Reading a helical binder against translation machinery-associated protein 16

One leucine sits at the heart of this site. It lies on a helix of the target, translation machinery-associated protein 16 from Sordariomycetes, with a methionine close by and charged side chains around them. The binder is a 74-residue minibinder that lays two helices across this surface. All structures and binding effects here are computed estimates from models, and no experiment has tested them.

Target: MPSTLQKTRKHISKKRNGEVNALHEKSRDSLRLHKAGVRDQRLEKLAAARNKREQPIVERITFFQKKVREQGAEPLEVSAIQALIHTYVHQYDEEYEAVKKTRRAGRPASTKEDLLKMKISALEEEYTKGFLVPDIMSAETVKLLDAWEGSWAYLATIPWIKVTTTGNVRKAELPSKAIN
Starting binder: SSEKQIQEIQDYIEEIEELLAEKDELEEQLEELEEQGGDDEDSEIEIKELEKKMKKLEKEAQRLIKKLKKKMQS

The leucine is target L115, and its methionine neighbor is target M118. Around them lie target K52, R53, D114 and K119, a mix of positive and negative charge. In the starting model, binder I13, I16 and I65 rest on L115, binder L68 and M72 cover M118, and binder D11 pairs with R53. Each mutant below is compared with the current lead, which changes only when a mutant is predicted to bind better.

Problem: What's the likely effect of Q29M/I65M on binding?
Solution: Likely no real change, so the starting design stays the current lead. Binder I65, on helix 2, lies against target D114 and L115, and M65 covers the same pair. Q29, late in helix 1, has no steady contact before or after. The pose shifts, and binder K69 lets go of target M118. Methionine is also greasy and of similar size, which probably explains why it substitutes well at 65.

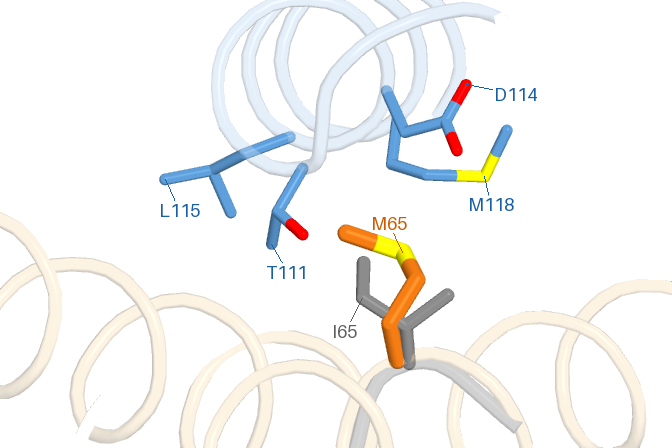
Close-up of I65M near target T111, D114, L115 and M118, with the old side chain gray, the new one orange and the target blue; the old binder is laid onto the new pose. In every panel, a dashed line is a polar contact in that particular model; the discussion ignores those that don't recur across predictions.

Problem: Is binding to the target worse or better with Q5R/I9F/L20E/L68H?
Solution: Worse, and by a large predicted margin; the lead is kept. R5 pairs with target E125 but also sits near the like charge of target K129. F9 still only grazes E125. E20 remains over target T111 and H68 over target M118, while binder I65 loses L115 and K69 loses both D114 and M118. New contacts from I13 and I16 to M118, and from Q62 to T111, don't make up for this. Putting polar side chains where L20 and L68 were greasy is a plausible cost, though the four replacements can't be separated.

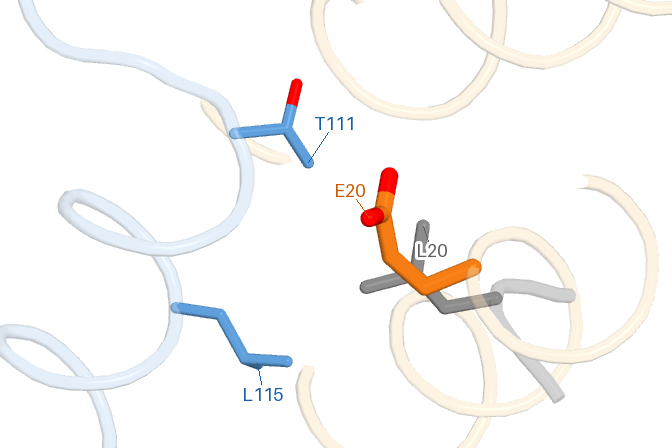
Close-up of L20E beside target T111 and L115.

Problem: Explain what Q10F/D11E/E46Y/Q62R does to the binding of the binder.
Solution: It is predicted to enhance binding, and this mutant becomes the current lead. Q10, on helix 1, had no steady contact; F10 now covers target P56, A122 and L123. E11 still lies along target R53. On helix 2, Q62 only grazed target T111, whereas R62 hydrogen-bonds to T111 and to the backbone of A109 and forms a salt bridge with target D114. Y46 touches nothing on the target. Binder E14 also reaches Q55, near the like charge of E59, and E15 reaches K52. The positive charge of R62 facing D114 probably helps, but the gain belongs to the group.

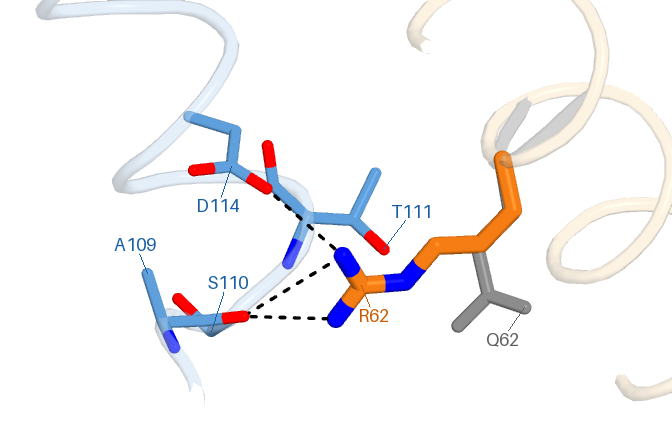
Close-up of Q62R with target A109, S110, T111 and D114, the old binder laid onto the new pose.

Problem: Is binding better after E27N/E32M, or not?
Solution: Not better; it is predicted to be unchanged, and the lead stands. Both residues sit in the later part of helix 1, and neither has a steady contact with the target before or after replacement. With no partner to lose, a change of charge or polarity here presumably matters little.

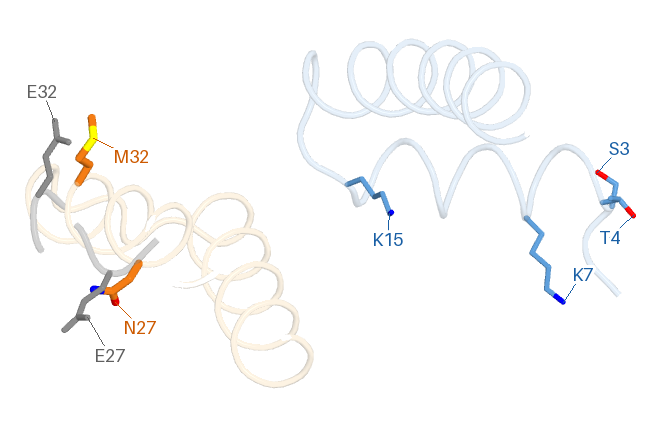
Close-up of E27N and E32M, with target S3, T4, K7 and K15 drawn.

Problem: Would one anticipate the E17S/E44Y variant to bind the target less well than the current lead?
Solution: No; better binding is predicted, and both replacements are carried forward. This is a surprise on paper. E17, on helix 1, formed a salt bridge with target K119, and S17 makes only slight contact with K119 and L115. Y44, on helix 2, has no steady contact, as E44 had none. The pose shifts and binder L20 gains target K112. These contacts don't account for the gain, and the two replacements aren't tested apart.

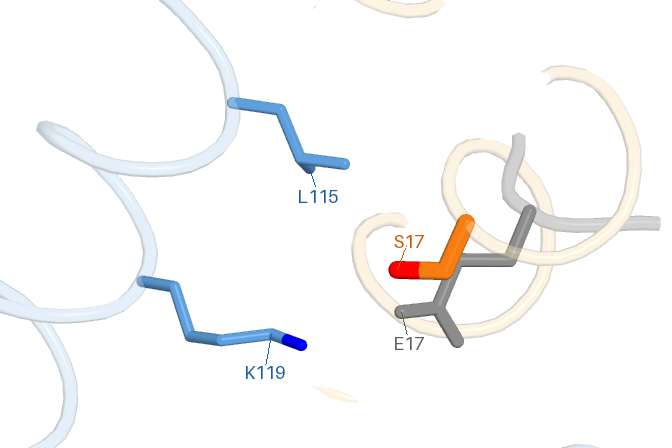
Close-up of E17S near target L115 and K119.

Problem: What's the likely effect of I6L/E14N/E28I/Y46W?
Solution: Likely no real change, so the current lead is retained. L6 settles against target E126, where I6 had only brushed K129. N14 keeps target P56 but gives up K52 and Q55, along with the awkward closeness of E14 to target E59. I28 and W46 touch nothing. Binder F10 gains E126, and E15 forms a salt bridge with K52. That new charge pair may offset what E14 gave up.

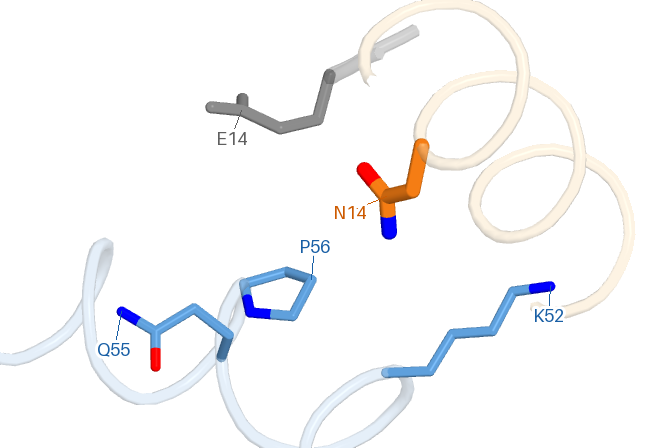
Close-up of E14N beside target K52, Q55 and P56.

Problem: Is binding to the target worse or better with E11Q/S17V/E25P/E58D?
Solution: Worse, with a large predicted loss; the lead is unchanged. Q11 still lies on target R53 but, being neutral, no longer forms the salt bridge. V17 sits on target L115, and P25 touches nothing. On helix 2, E58 had a hydrogen bond to target T111, and D58 has no steady contact. Binder E14, L20 and I65 also lose Q55, K112 and L115 in turn, while M72 gains S121. Aspartate's shorter side chain may explain the lost bond to T111, but four replacements share the overall result.

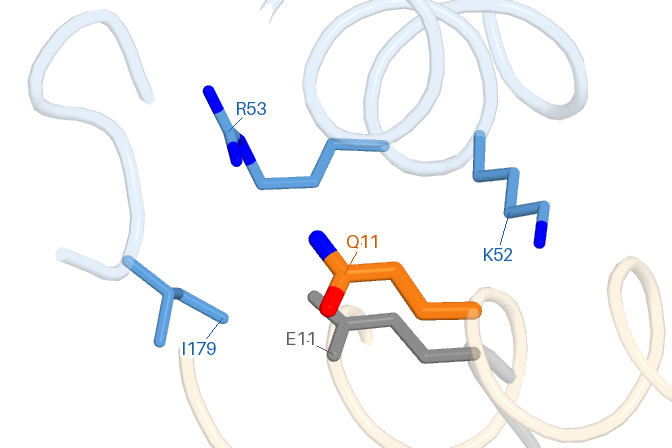
Close-up of E11Q with target K52, R53 and I179.

Problem: Explain what L26A/D42E does to the binding of the binder.
Solution: It is predicted to leave binding unchanged, and the lead stays. L26 is on helix 1 and D42 at the start of helix 2; neither has a steady contact with the target, and neither do their replacements. D42E also keeps the negative charge. The pose moves a little, with no interface contact clearly won or lost.

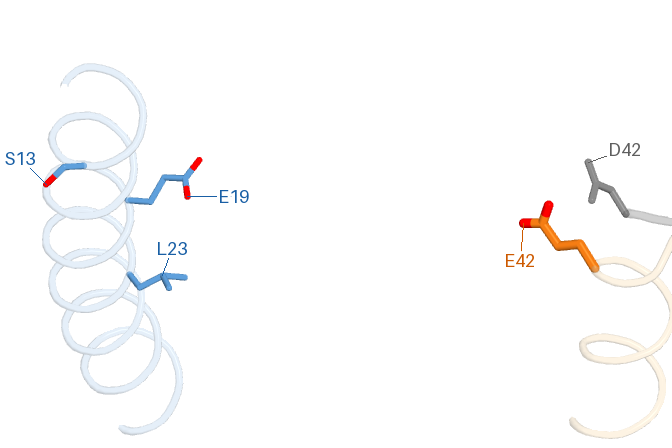
Close-up of D42E, with target S13, E19 and L23 drawn.

Problem: Is binding better after F10L/E11M/D40I/M72V, or not?
Solution: Not better; it is predicted to be much worse, and the lead is kept. The binder takes up a different pose. L10 touches target P56 and L123 but not A122. M11 lies over target K52 and R53 without a charge to pair with R53. I40, in the loop, touches nothing. V72 loses the contact that M72 made with target M118, probably because valine is shorter. Which replacement costs most can't be told.

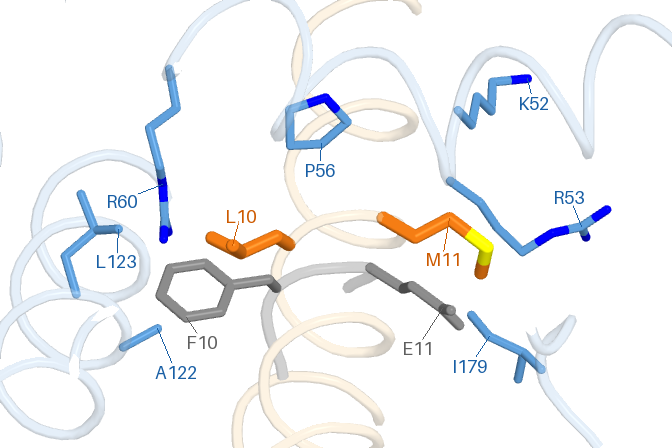
Close-up of F10L and E11M among target K52, R53, P56, R60, A122, L123 and I179.

Problem: Would one anticipate the E11D/I13M variant to bind the target less well than the current lead?
Solution: Yes, it is predicted to bind less well, and the lead remains. D11 keeps its salt bridge with target R53. M13 spreads further than I13 did, touching target L115, M118, K119 and A122. Binder Q7 gains a hydrogen bond to the backbone of R53, and S17 one to K119, while E14 loses Q55 and P56. On balance the contacts look richer, so they don't explain the predicted loss.

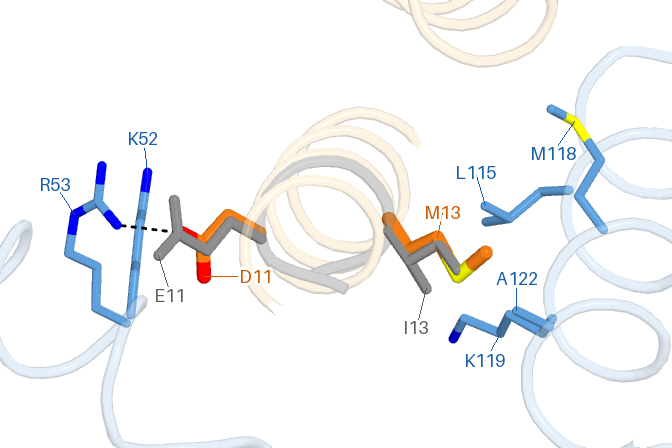
Close-up of E11D and I13M with target K52, R53, L115, M118, K119 and A122.

Problem: What's the likely effect of E14S/D42Y/Y46F/K69R?
Solution: Likely no real change; the lead carries on as it was. S14 makes only light contact with target Q55 and P56 and loses K52, but binder E15 now pairs with K52. Y42 finds target L23, and F46 touches nothing. R69 keeps both the salt bridge with target D114 and the contact with M118, as expected of another long, positive side chain. Binder F10 regains P56, and D39 hydrogen-bonds to target H11.

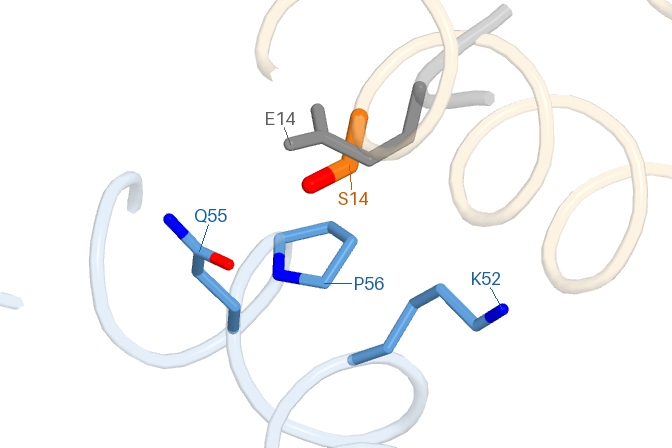
Close-up of E14S near target K52, Q55 and P56.

Problem: Is binding to the target worse or better with E11D/I65L?
Solution: Neither; it is predicted to be unchanged, and the lead stays. D11 has no steady contact this time, so the salt bridge with target R53 is gone. L65 keeps target T111 and D114 but drops L115 and M118. Binder E14 and E15 pull back from Q55 and K52, and M72 gains S121. The contacts alone would suggest a loss, so they don't explain the result. E11D also appeared beside I13M in a mutant predicted to bind worse, which casts some suspicion on I13M there.

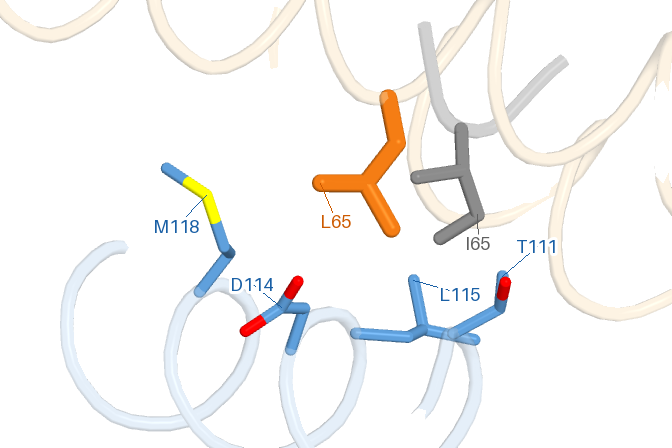
Close-up of I65L with target T111, D114, L115 and M118.

Problem: Explain what L33S/D42E does to the binding of the binder.
Solution: It is predicted to leave binding as it was, and the lead is retained. L33 is near the end of helix 1 and D42 near the start of helix 2, and neither position has a steady contact before or after. The pose shifts enough for binder E18 to hydrogen-bond to target N51. The lack of target contact probably makes both positions forgiving.

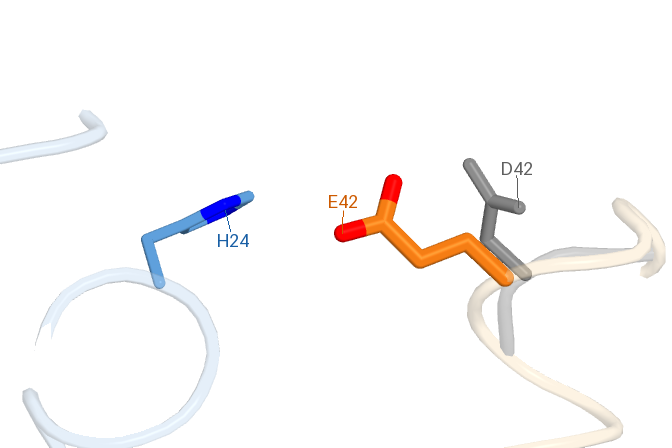
Close-up of D42E near target H24, the old binder laid onto the new pose.

Problem: Is binding better after E11I/E14P/Q29R/E58R, or not?
Solution: Not better; a large loss is predicted, and the lead is kept. The model can't place this mutant reliably, so there are no new contacts to read. In the lead, E11 pairs with target R53, E14 covers K52, Q55 and P56, E58 hydrogen-bonds to T111, and Q29 is idle. Removing negative charge at 11, 14 and 58 beside a partly positive surface may contribute, but no single replacement can be blamed.

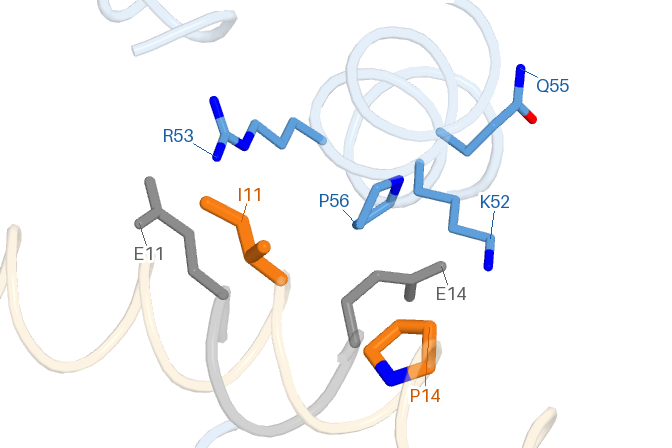
Close-up of E11I and E14P with target K52, R53, Q55 and P56.

Problem: Would one anticipate the Y46F/E58F variant to bind the target less well than the current lead?
Solution: Yes, it is predicted to bind much less well, and the lead stays. F46 has no steady contact, just like Y46, and Y46F was also part of a mutant with no predicted change. Suspicion therefore falls on E58F. F58 lies against target T111, but its side chain can't hydrogen-bond as E58 did, which is a likely reason. Binder L20 also loses K112 and I65 loses L115, while E18 gains N51.

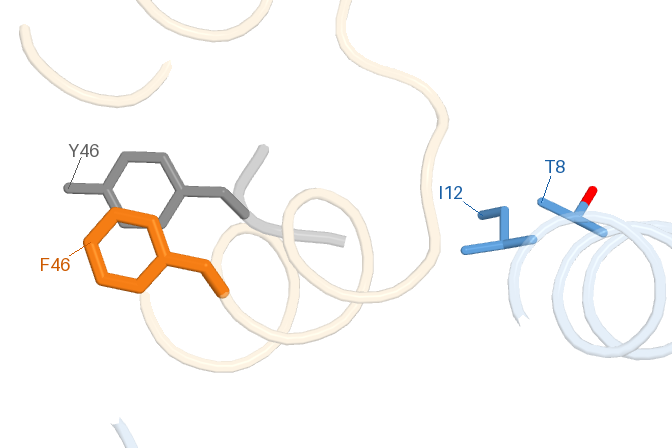
Close-up of Y46F, with target T8 and I12 drawn.

Problem: What's the likely effect of I6D/I16F/S17Y/M72W?
Solution: Likely a large loss in binding; the lead is unchanged. Again the model gives no dependable placement, so only the old contacts can be described. I6 grazes target K129, I16 rests on L115, S17 lightly meets L115 and K119, and M72 covers M118. Three bulky aromatic rings arriving together may simply be too large for this surface, though I6D could also matter.

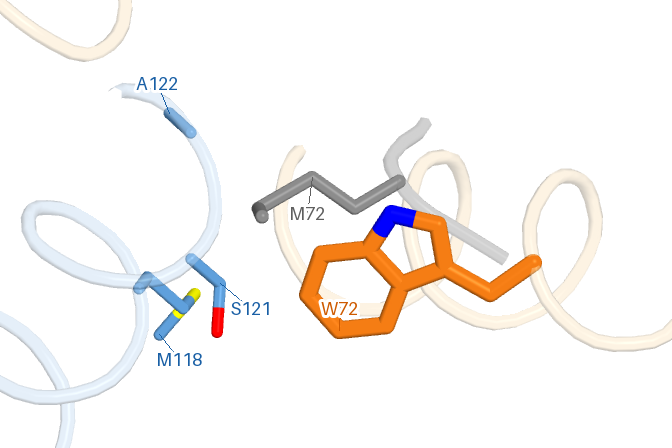
Close-up of M72W by target M118, S121 and A122, the variant laid onto the earlier design's pose.

Problem: Is binding to the target worse or better with D24Y/M72I?
Solution: Worse, by prediction, so the lead is kept. Y24, on helix 1, only grazes target K112. I72, near the end of helix 2, has no steady contact, whereas M72 covered target M118; isoleucine's shorter reach is a likely reason. Binder L20 loses K112 and I65 loses L115, while E3 gains a salt bridge with target R170.

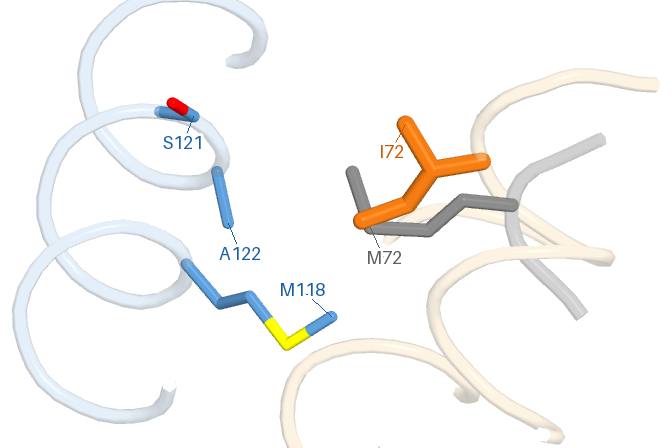
Close-up of M72I with target M118, S121 and A122.

The best design overall is therefore the lead that has stood since E17S/E44Y. It differs from the starting binder by Q10F/D11E/E17S/E44Y/E46Y/Q62R and is predicted to bind better than it.

Final binder: SSEKQIQEIFEYIEEISELLAEKDELEEQLEELEEQGGDDEDSYIYIKELEKKMKKLEKEARRLIKKLKKKMQS

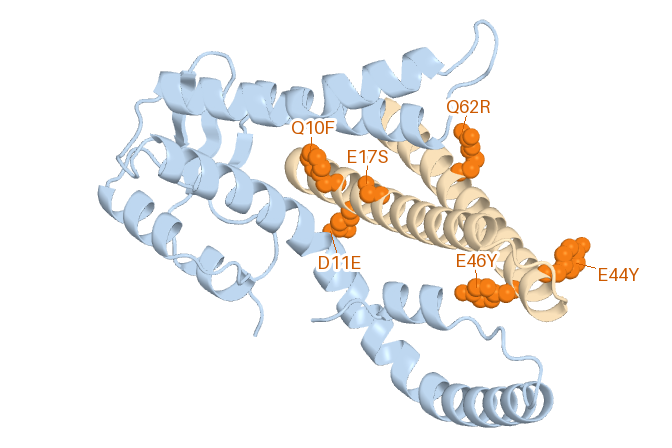
The whole final complex, target pale blue and binder pale orange, with the side chains that differ from the start as orange spheres.

What does this target want from a binder? The predictions favor a greasy core facing target L115 and M118, supplied by binder I13, I16, I65, L68 and M72. Position 65 accepts methionine or leucine. Position 72 seems to favor methionine, since valine, isoleucine and tryptophan all appear in mutants predicted to bind worse, though never alone.

Around that core, matched polar groups are favored. Glutamate at 58, bonded to target T111, is the most consistent case: aspartate, arginine and phenylalanine there all come with large predicted losses. A positive side chain suits position 69, facing target D114, where arginine appears to serve as well as lysine. R62 faces D114 too, and arrived with a predicted gain. An acid at 11 suits target R53, although its salt bridge doesn't look essential.

An aromatic ring at 10, near target A122 and L123, also came with a predicted gain, and leucine there was part of a mutant predicted to do much worse. Position 14 tolerates asparagine or serine. Small serine at 17 belongs to the best design, while valine and tyrosine there appear only in mutants with large predicted losses.

The predictions advise against polar side chains at 20 and 68, proline within helix 1, and bulky rings crowded around L115 and M118, each with the caution that these were tested only in groups. Positions that don't touch the target, such as 26, 27, 32 and 33, offer little to gain or lose.